Biochemist: The target is a LolA-like outer membrane lipoprotein chaperone from Nitrosophilus: MKIYITLFFIFTQLFAQIEINSFKSEFIQTIKDSSKKNISYYGKIYFRKPLKILWRYEKPIKKDIYIIGEKVVIVEPELEQVTISKYSDVNNIINILKGAQKITKNLYKAKYNDQKFLIYLDNEGNLKKIKFKDRFEKDVEILFLNPKQNIDIEDNIFEIVIDPSFDIIYN

The starting minibinder has 72 residues: MKPYEEMTREERIELATRRFVRKMKVIVRQYEINKDSSGEDDHIIKGPDPLQEAIEKMEFVTRKYIEALRAA

Backbone model:
Amino acid sequence: MKIYITLFFIFTQLFAQIEINSFKSEFIQTIKDSSKKNISYYGKIYFRKPLKILWRYEKPIKKDIYIIGEKVVIVEPELEQVTISKYSDVNNIINILKGAQKITKNLYKAKYNDQKFLIYLDNEGNLKKIKFKDRFEKDVEILFLNPKQNIDIEDNIFEIVIDPSFDIIYN
Amino acid sequence: MKPYEEMTREERIELATRRFVRKMKVIVRQYEINKDSSGEDDHIIKGPDPLQEAIEKMEFVTRKYIEALRAA
Repeated sequence: MKIYITLFFIFTQLFAQIEINSFKSEFIQTIKDSSKKNISYYGKIYFRKPLKILWRYEKPIKKDIYIIGEKVVIVEPELEQVTISKYSDVNNIINILKGAQKITKNLYKAKYNDQKFLIYLDNEGNLKKIKFKDRFEKDVEILFLNPKQNIDIEDNIFEIVIDPSFDIIYN
Repeated sequence: MKPYEEMTREERIELATRRFVRKMKVIVRQYEINKDSSGEDDHIIKGPDPLQEAIEKMEFVTRKYIEALRAA
């Protein structure tokens, strides 16, 4: 029993997790279909543990995706709409990073919702890139530009301000 | 711009119609951008089918337009 307990703790230490408690970055999300041209989406991401996430898509489509308090709130200002869902089926980057296991220097793998993710760090330990294949074999790459990790992120960034003129859709 | 409560019925209808047409153009533009980015059934990380998403948005925007005309 003592030997197994000791080996268990040593084993978990060898699979050191990524420790990013807060994060701010620009991103480029590229989706590649083998039979079609690539499409890229540009924006900013903010997150803070335990569960405050904002994906702010800016180009070519404007969309904010908040994951806060076990709600998913999607703001689409060009349509003057807000969609509110109780349960998250969207990409929870905090949980993806939490489950990451080191493969080699600066490369991690994770499994989340039966999907495999490759997570790349730069030489300074900053999140650089996440790659995964969607259900239809499309390659998705999220490139992080100018990442800032473990900094104070103002709480007002996660404040969802809804224009009263927007339509609200409850899912 | 004049407050909604001070608008005539005709002005309210015109406003609702312009907003409707604008939103339809947005939906079409978003579909044209998105149609190359996802498959028909992407349920593992919720990515809606672009055509189905566009149709549902058009239905919703049309319903809100009809409501606005009735309330004008």

Where do they meet?

Structural biologist: The binder's first helix lies against target Pro60, Ile61, Glu78, Leu79 and Glu80. A loop leads to its second helix, which reaches target Glu76, Asp167 and Ile169. All the structures and outcomes are computed, and none is confirmed by experiment.

Biochemist: What happens with Q30H and K46Q in the binder?

Structural biologist: Gln30, in the first helix, touches target Ile61 and hydrogen-bonds to Glu78; loop residue Lys46 has no stable partner. Predicted binding is essentially unchanged, so neither change is kept. The pose shifts, but His30 preserves both contacts and Gln46 stays unengaged.

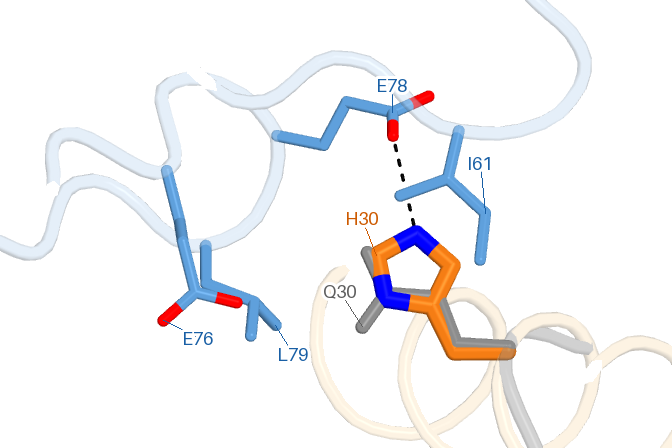
Q30H near target Ile61 and Glu78, with the old side chain gray, the new one orange and target residues blue. These views use one predicted model apiece and draw its polar contacts as dashes; the discussion ignores those that don't recur across predictions.

Biochemist: And Q30L, D41E and H43F?

Structural biologist: Gln30 has those same partners, while loop residues Asp41 and His43 make no lasting contact. This design ranks higher and becomes the best so far. In a shifted pose, Phe43 nestles against target Trp55, Phe132 and Ile142, its backbone bonding to Asn91. Glu41 pairs with target Lys63, and Leu30 retains only target Ile61. Filling a hydrophobic patch plausibly helps, though no change is isolated.

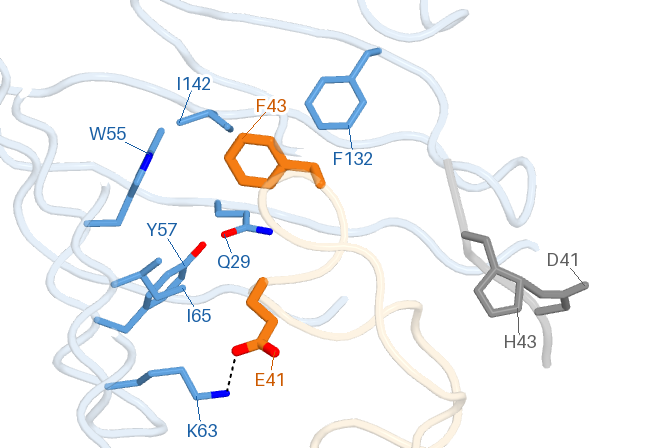
H43F and D41E near target Trp55, Lys63 and Phe132, with the old binder laid onto the new pose.

Biochemist: What about E40P with E41D?

Structural biologist: Both loop glutamates form salt bridges with target Lys63. Glu40 also rests against target Tyr41, Tyr57 and Ile61, its backbone bonding to Gln29 and Tyr57. Predicted binding is improved, and both changes carry forward. Pro40 gives up target Lys63 but keeps the other partners, while the restored Asp41 holds its bridge and touches target Ile65. Proline may steady the loop against this largely nonpolar surface.

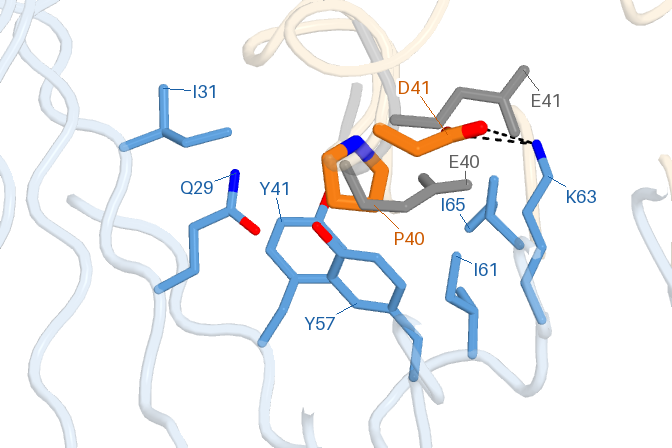
E40P and E41D beside target Tyr41, Tyr57 and Lys63.

Biochemist: How do S38G and E56R fare?

Structural biologist: Loop residue Ser38 hydrogen-bonds to target Asp134 and touches Phe136; Glu56, in the second helix, has no regular partner. The pair is predicted to be harmless but is not adopted. Gly38 only grazes target Phe136 and Arg56 stays free, so serine's hydrogen bond seems dispensable.

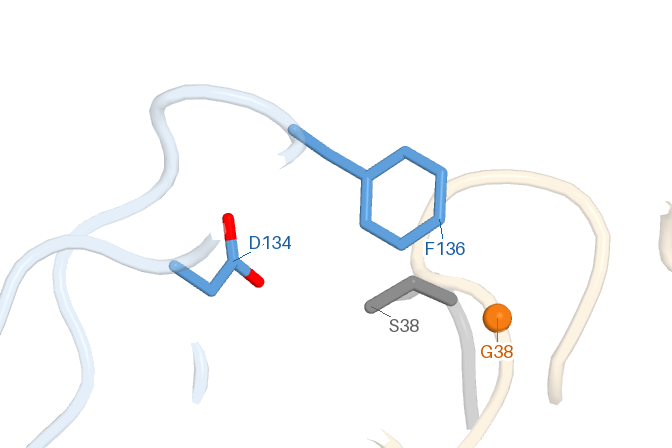
S38G beside target Asp134 and Phe136.

Biochemist: Suppose the first helix takes L15A and L30Q?

Structural biologist: Leu15 makes no consistent contact, and Leu30 touches target Ile61. The design ranks about level with the best so far, which stays. Gln30 recovers its hydrogen bond to target Glu78, suggesting that leucine matters little to the earlier gain.

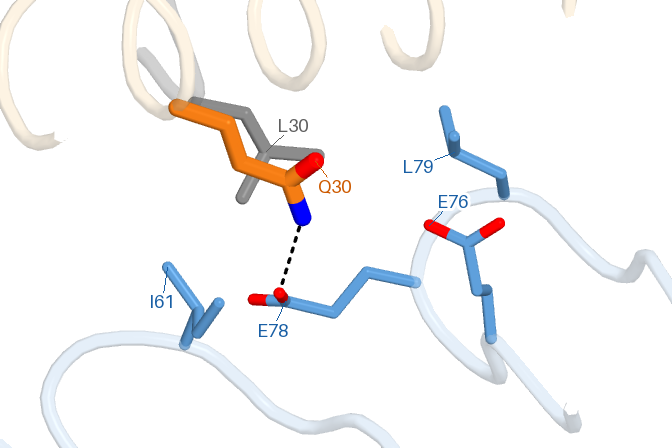
L30Q near target Ile61 and Glu78.

Biochemist: What of P40L, D41E and I45A in the loop?

Structural biologist: Pro40 sits against the target's two tyrosines and Ile61, Asp41 against its Lys63 and Ile65, and Ile45 against its Val72 and Val90. Predicted binding is greatly reduced. Leu40 touches only target Tyr57, without the backbone bonds; Glu41 keeps the salt bridge; Ala45 loses both valines. Poorer loop packing is the likely cause, though the blame cannot be divided.

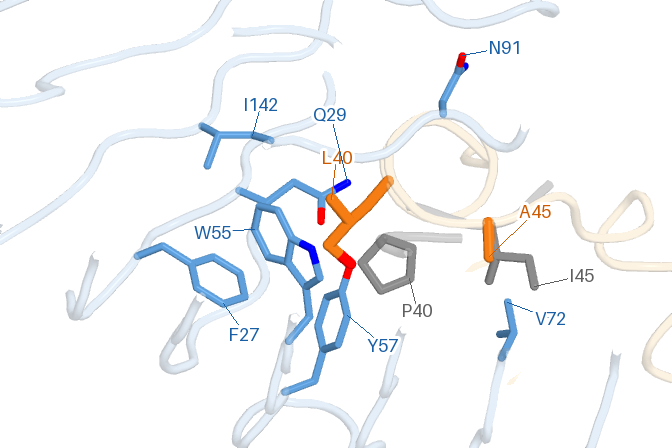
P40L and I45A near target Tyr57, Val72 and Asn91, with the old binder laid onto the new pose.

Biochemist: And L30M with K57R?

Structural biologist: Leu30 meets target Ile61, while Lys57, in the second helix, pairs with target Glu76 and leans on Leu79. These changes are predicted to be tolerated, without displacing the best design so far. Met30 adds target Leu79. Arg57 keeps both partners, as its conserved charge might suggest, but approaches the target's positive Lys63.

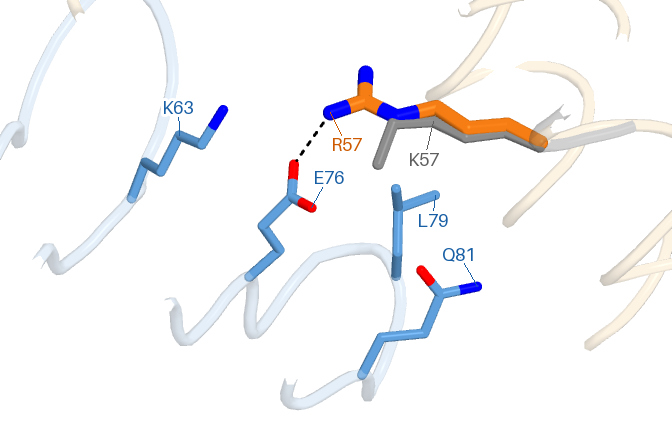
K57R among target Lys63, Glu76 and Leu79.

Biochemist: What do R29L, P40K and K46R do?

Structural biologist: Arg29, in the first helix, bonds to the target's Pro60 backbone and Glu78. Pro40 lies on the target tyrosines, and Lys46 now touches target Arg135. This design ranks far lower. Leu29 meets target Ile61 and Arg46 finds new hydrogen bonds, but Lys40 loses the backbone bonds and sits near target Lys63. Charge repulsion and lost anchoring may both contribute.

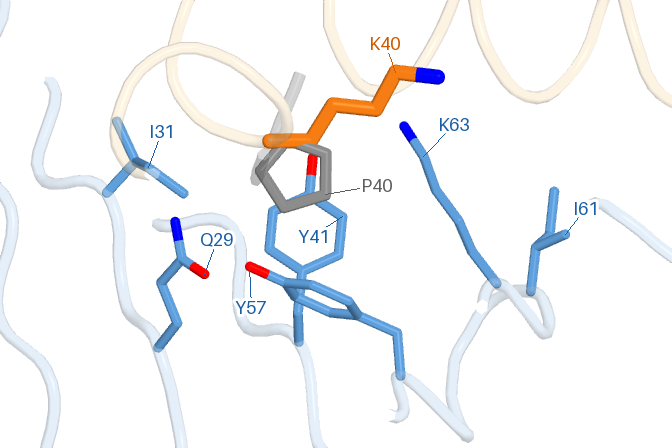
P40K near target Tyr41, Tyr57 and Lys63.

Biochemist: And R29L together with L30P?

Structural biologist: Arg29 holds target Pro60 and Glu78, and Leu30 touches target Ile61. The combination is predicted to be very damaging. Leu29 merely brushes the target, Pro30 disengages, and binder Ile33 loses its packing. Proline lacks the backbone hydrogen a helix needs, so it probably distorts this stretch.

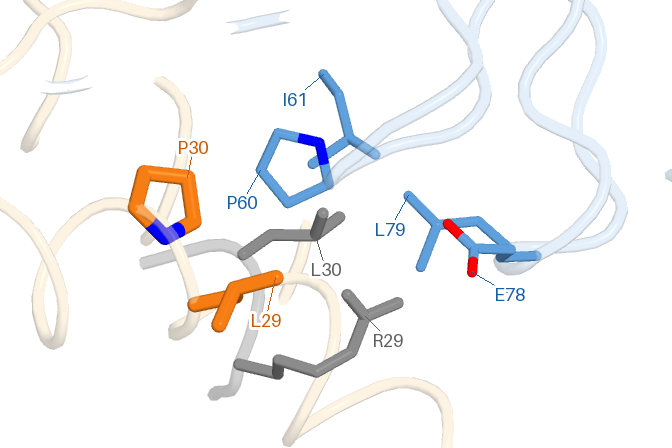
R29L and L30P beside target Pro60, Ile61 and Glu78.

Biochemist: How about S38G with K64R?

Structural biologist: Ser38 contacts target Asp134 and Phe136; Lys64, in the second helix, forms a salt bridge with target Asp167. Predicted binding is about the same, and neither change is retained. Gly38 again makes little contact, while Arg64 preserves the bridge, so either positive side chain seems to serve.

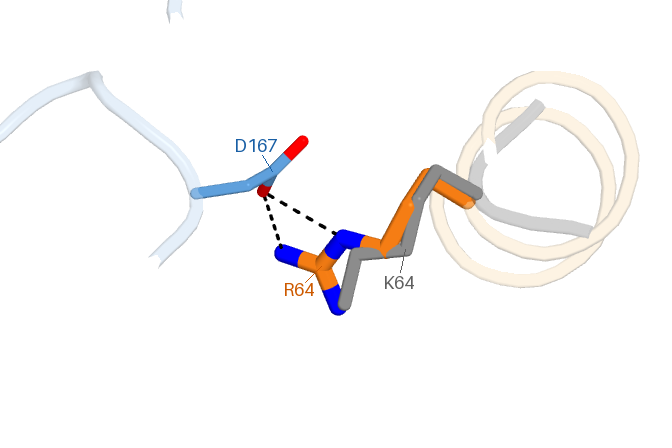
K64R beside target Asp167.

Biochemist: What comes of V26G, F43A and I45F?

Structural biologist: Val26, in the first helix, touches target Glu78 and Leu79. Phe43 fills the hydrophobic patch, and Ile45 meets the target valines. Together the changes are predicted to be very harmful. Gly26 loses nearly all contact, and Ala43 no longer reaches target Trp55 or Ile142. Phe45 adds target Ile65 and Ile74, apparently too little to offset the two shortened residues.

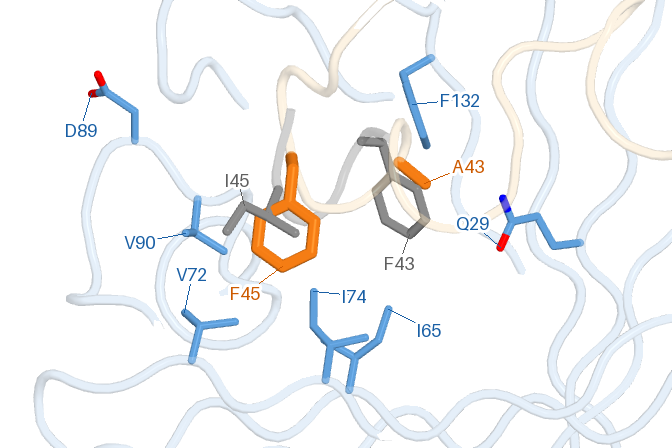
F43A and I45F near target Val72, Val90 and Phe132.

Biochemist: And R19F with F60L?

Structural biologist: Arg19, in the first helix, pairs with target Glu80; Phe60, in the second, covers target Gln81, Asp167 and Ile169. The design ranks lower. Phe19 finds no stable partner, and Leu60 loses target Asp167. Either the missing salt bridge or the reduced packing could be responsible.

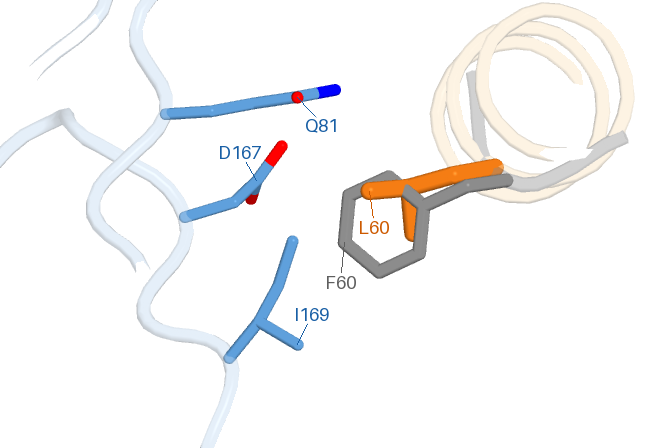
F60L beside target Gln81, Asp167 and Ile169.

Biochemist: What about F43V, G47N and K57F?

Structural biologist: Phe43 occupies its patch, the loop backbone at Gly47 bonds to target Arg135, and Lys57 pairs with target Glu76. Predicted binding is sharply reduced. Asn47 keeps the backbone bond, but Val43 loses target Trp55 and Ile142, and Phe57 cannot form a salt bridge. Valine, like alanine, may be too small at 43, although neither appears alone.

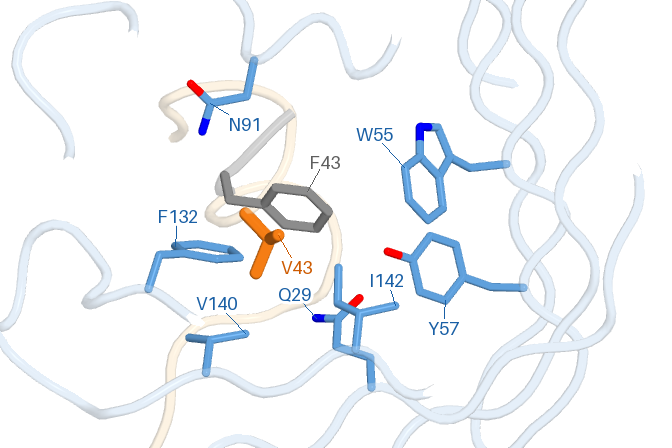
F43V near target Trp55, Phe132 and Ile142.

Biochemist: Suppose the loop takes S38G, D42Q and I45L?

Structural biologist: Ser38 bonds to target Asp134, Asp42 pairs with target Arg135, and Ile45 touches the target valines. The ranking hardly moves, so the best design so far stands. Gly38 makes only glancing contacts, Gln42 hydrogen-bonds to target Arg135, and Leu45 moves onto target Ile65 and Ile74. The new contacts seem to compensate for the old.

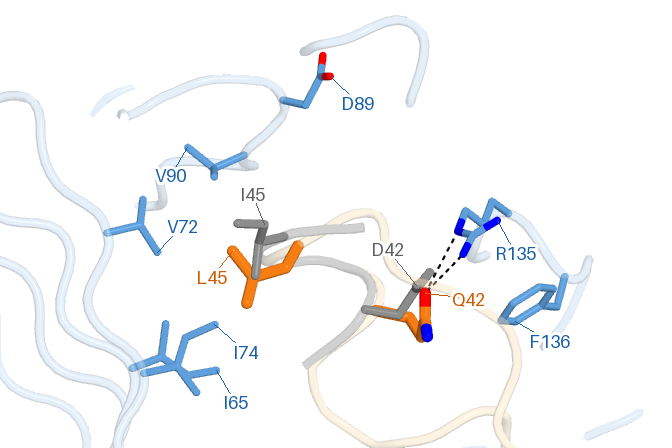
I45L and D42Q near target Ile65, Ile74 and Arg135.

Biochemist: How do I44M and K57E fare?

Structural biologist: Loop residue Ile44 lies against target Trp55 and Ile65 and shares a backbone hydrogen bond with Asn91. Lys57 pairs with target Glu76. This design ranks much lower. Its placement is too uncertain for contacts to explain why. Glu57 might repel target Glu76, but the methionine could also matter.

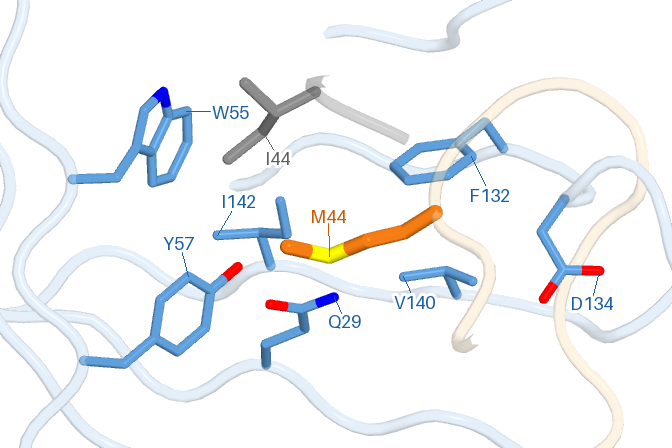
I44M near target Trp55 and Tyr57, with the variant laid onto the earlier design's pose.

Biochemist: And K57Q with F60Y?

Structural biologist: Lys57 meets target Glu76 and Leu79; Phe60 covers target Gln81, Asp167 and Ile169. The pair is predicted to be tolerated, with no clear gain, and is not kept. Gln57 hydrogen-bonds to target Gln81, while Tyr60 keeps the ring's packing and bonds to target Asp167. The salt bridge at 57 therefore looks replaceable, at least in this pairing.

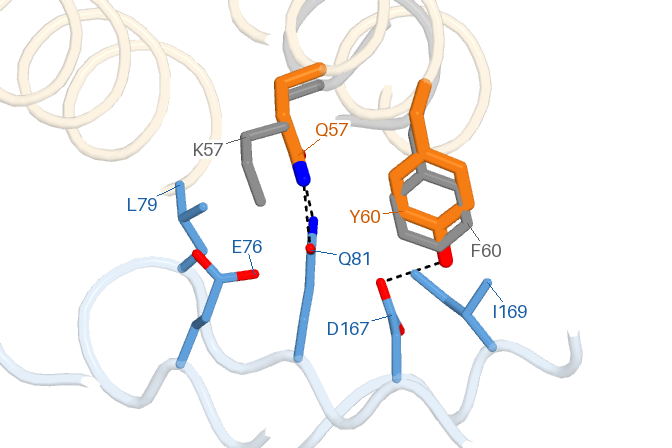
F60Y and K57Q near target Glu76, Gln81 and Asp167.

Biochemist: Which design is best overall?

Structural biologist: The one carrying Q30L, E40P and H43F, which ranks far higher than the start and has a confidently predicted interface: MKPYEEMTREERIELATRRFVRKMKVIVRLYEINKDSSGPDDFIIKGPDPLQEAIEKMEFVTRKYIEALRAA

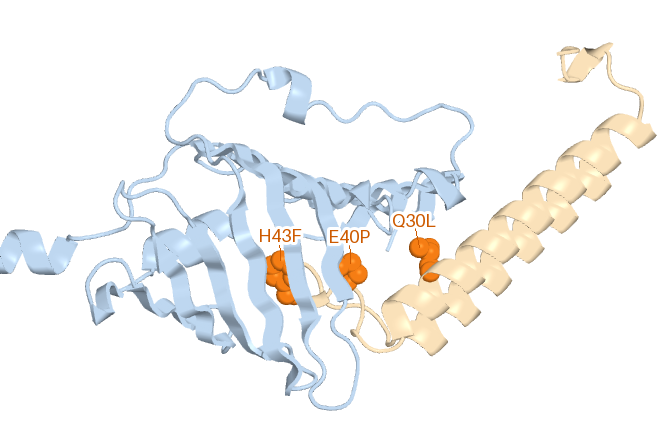
The final complex, with the target pale blue, the binder pale orange and side chains that differ from the start as orange spheres.

Biochemist: So what does this target want from a binder?

Structural biologist: The predictions favor a closely fitted loop: proline at binder position 40 against the target tyrosines, an acid at 41 for target Lys63, a large aromatic at 43, and bulky hydrophobic residues at 44 and 45. On the helices, they favor keeping positive residues at 19, 22, 23, 29 and 64 opposite the target's acids, nonpolar packing at 26 and 33, and an aromatic ring at 60. Binder positions 30, 38, 42 and 57 allow some variety.

Because the changes come in groups, the warnings are inferences: avoid proline at 30, leucine or lysine at 40, small residues at 26, 43 or 45, an acid at 57, and losing the arginines at 19 and 29.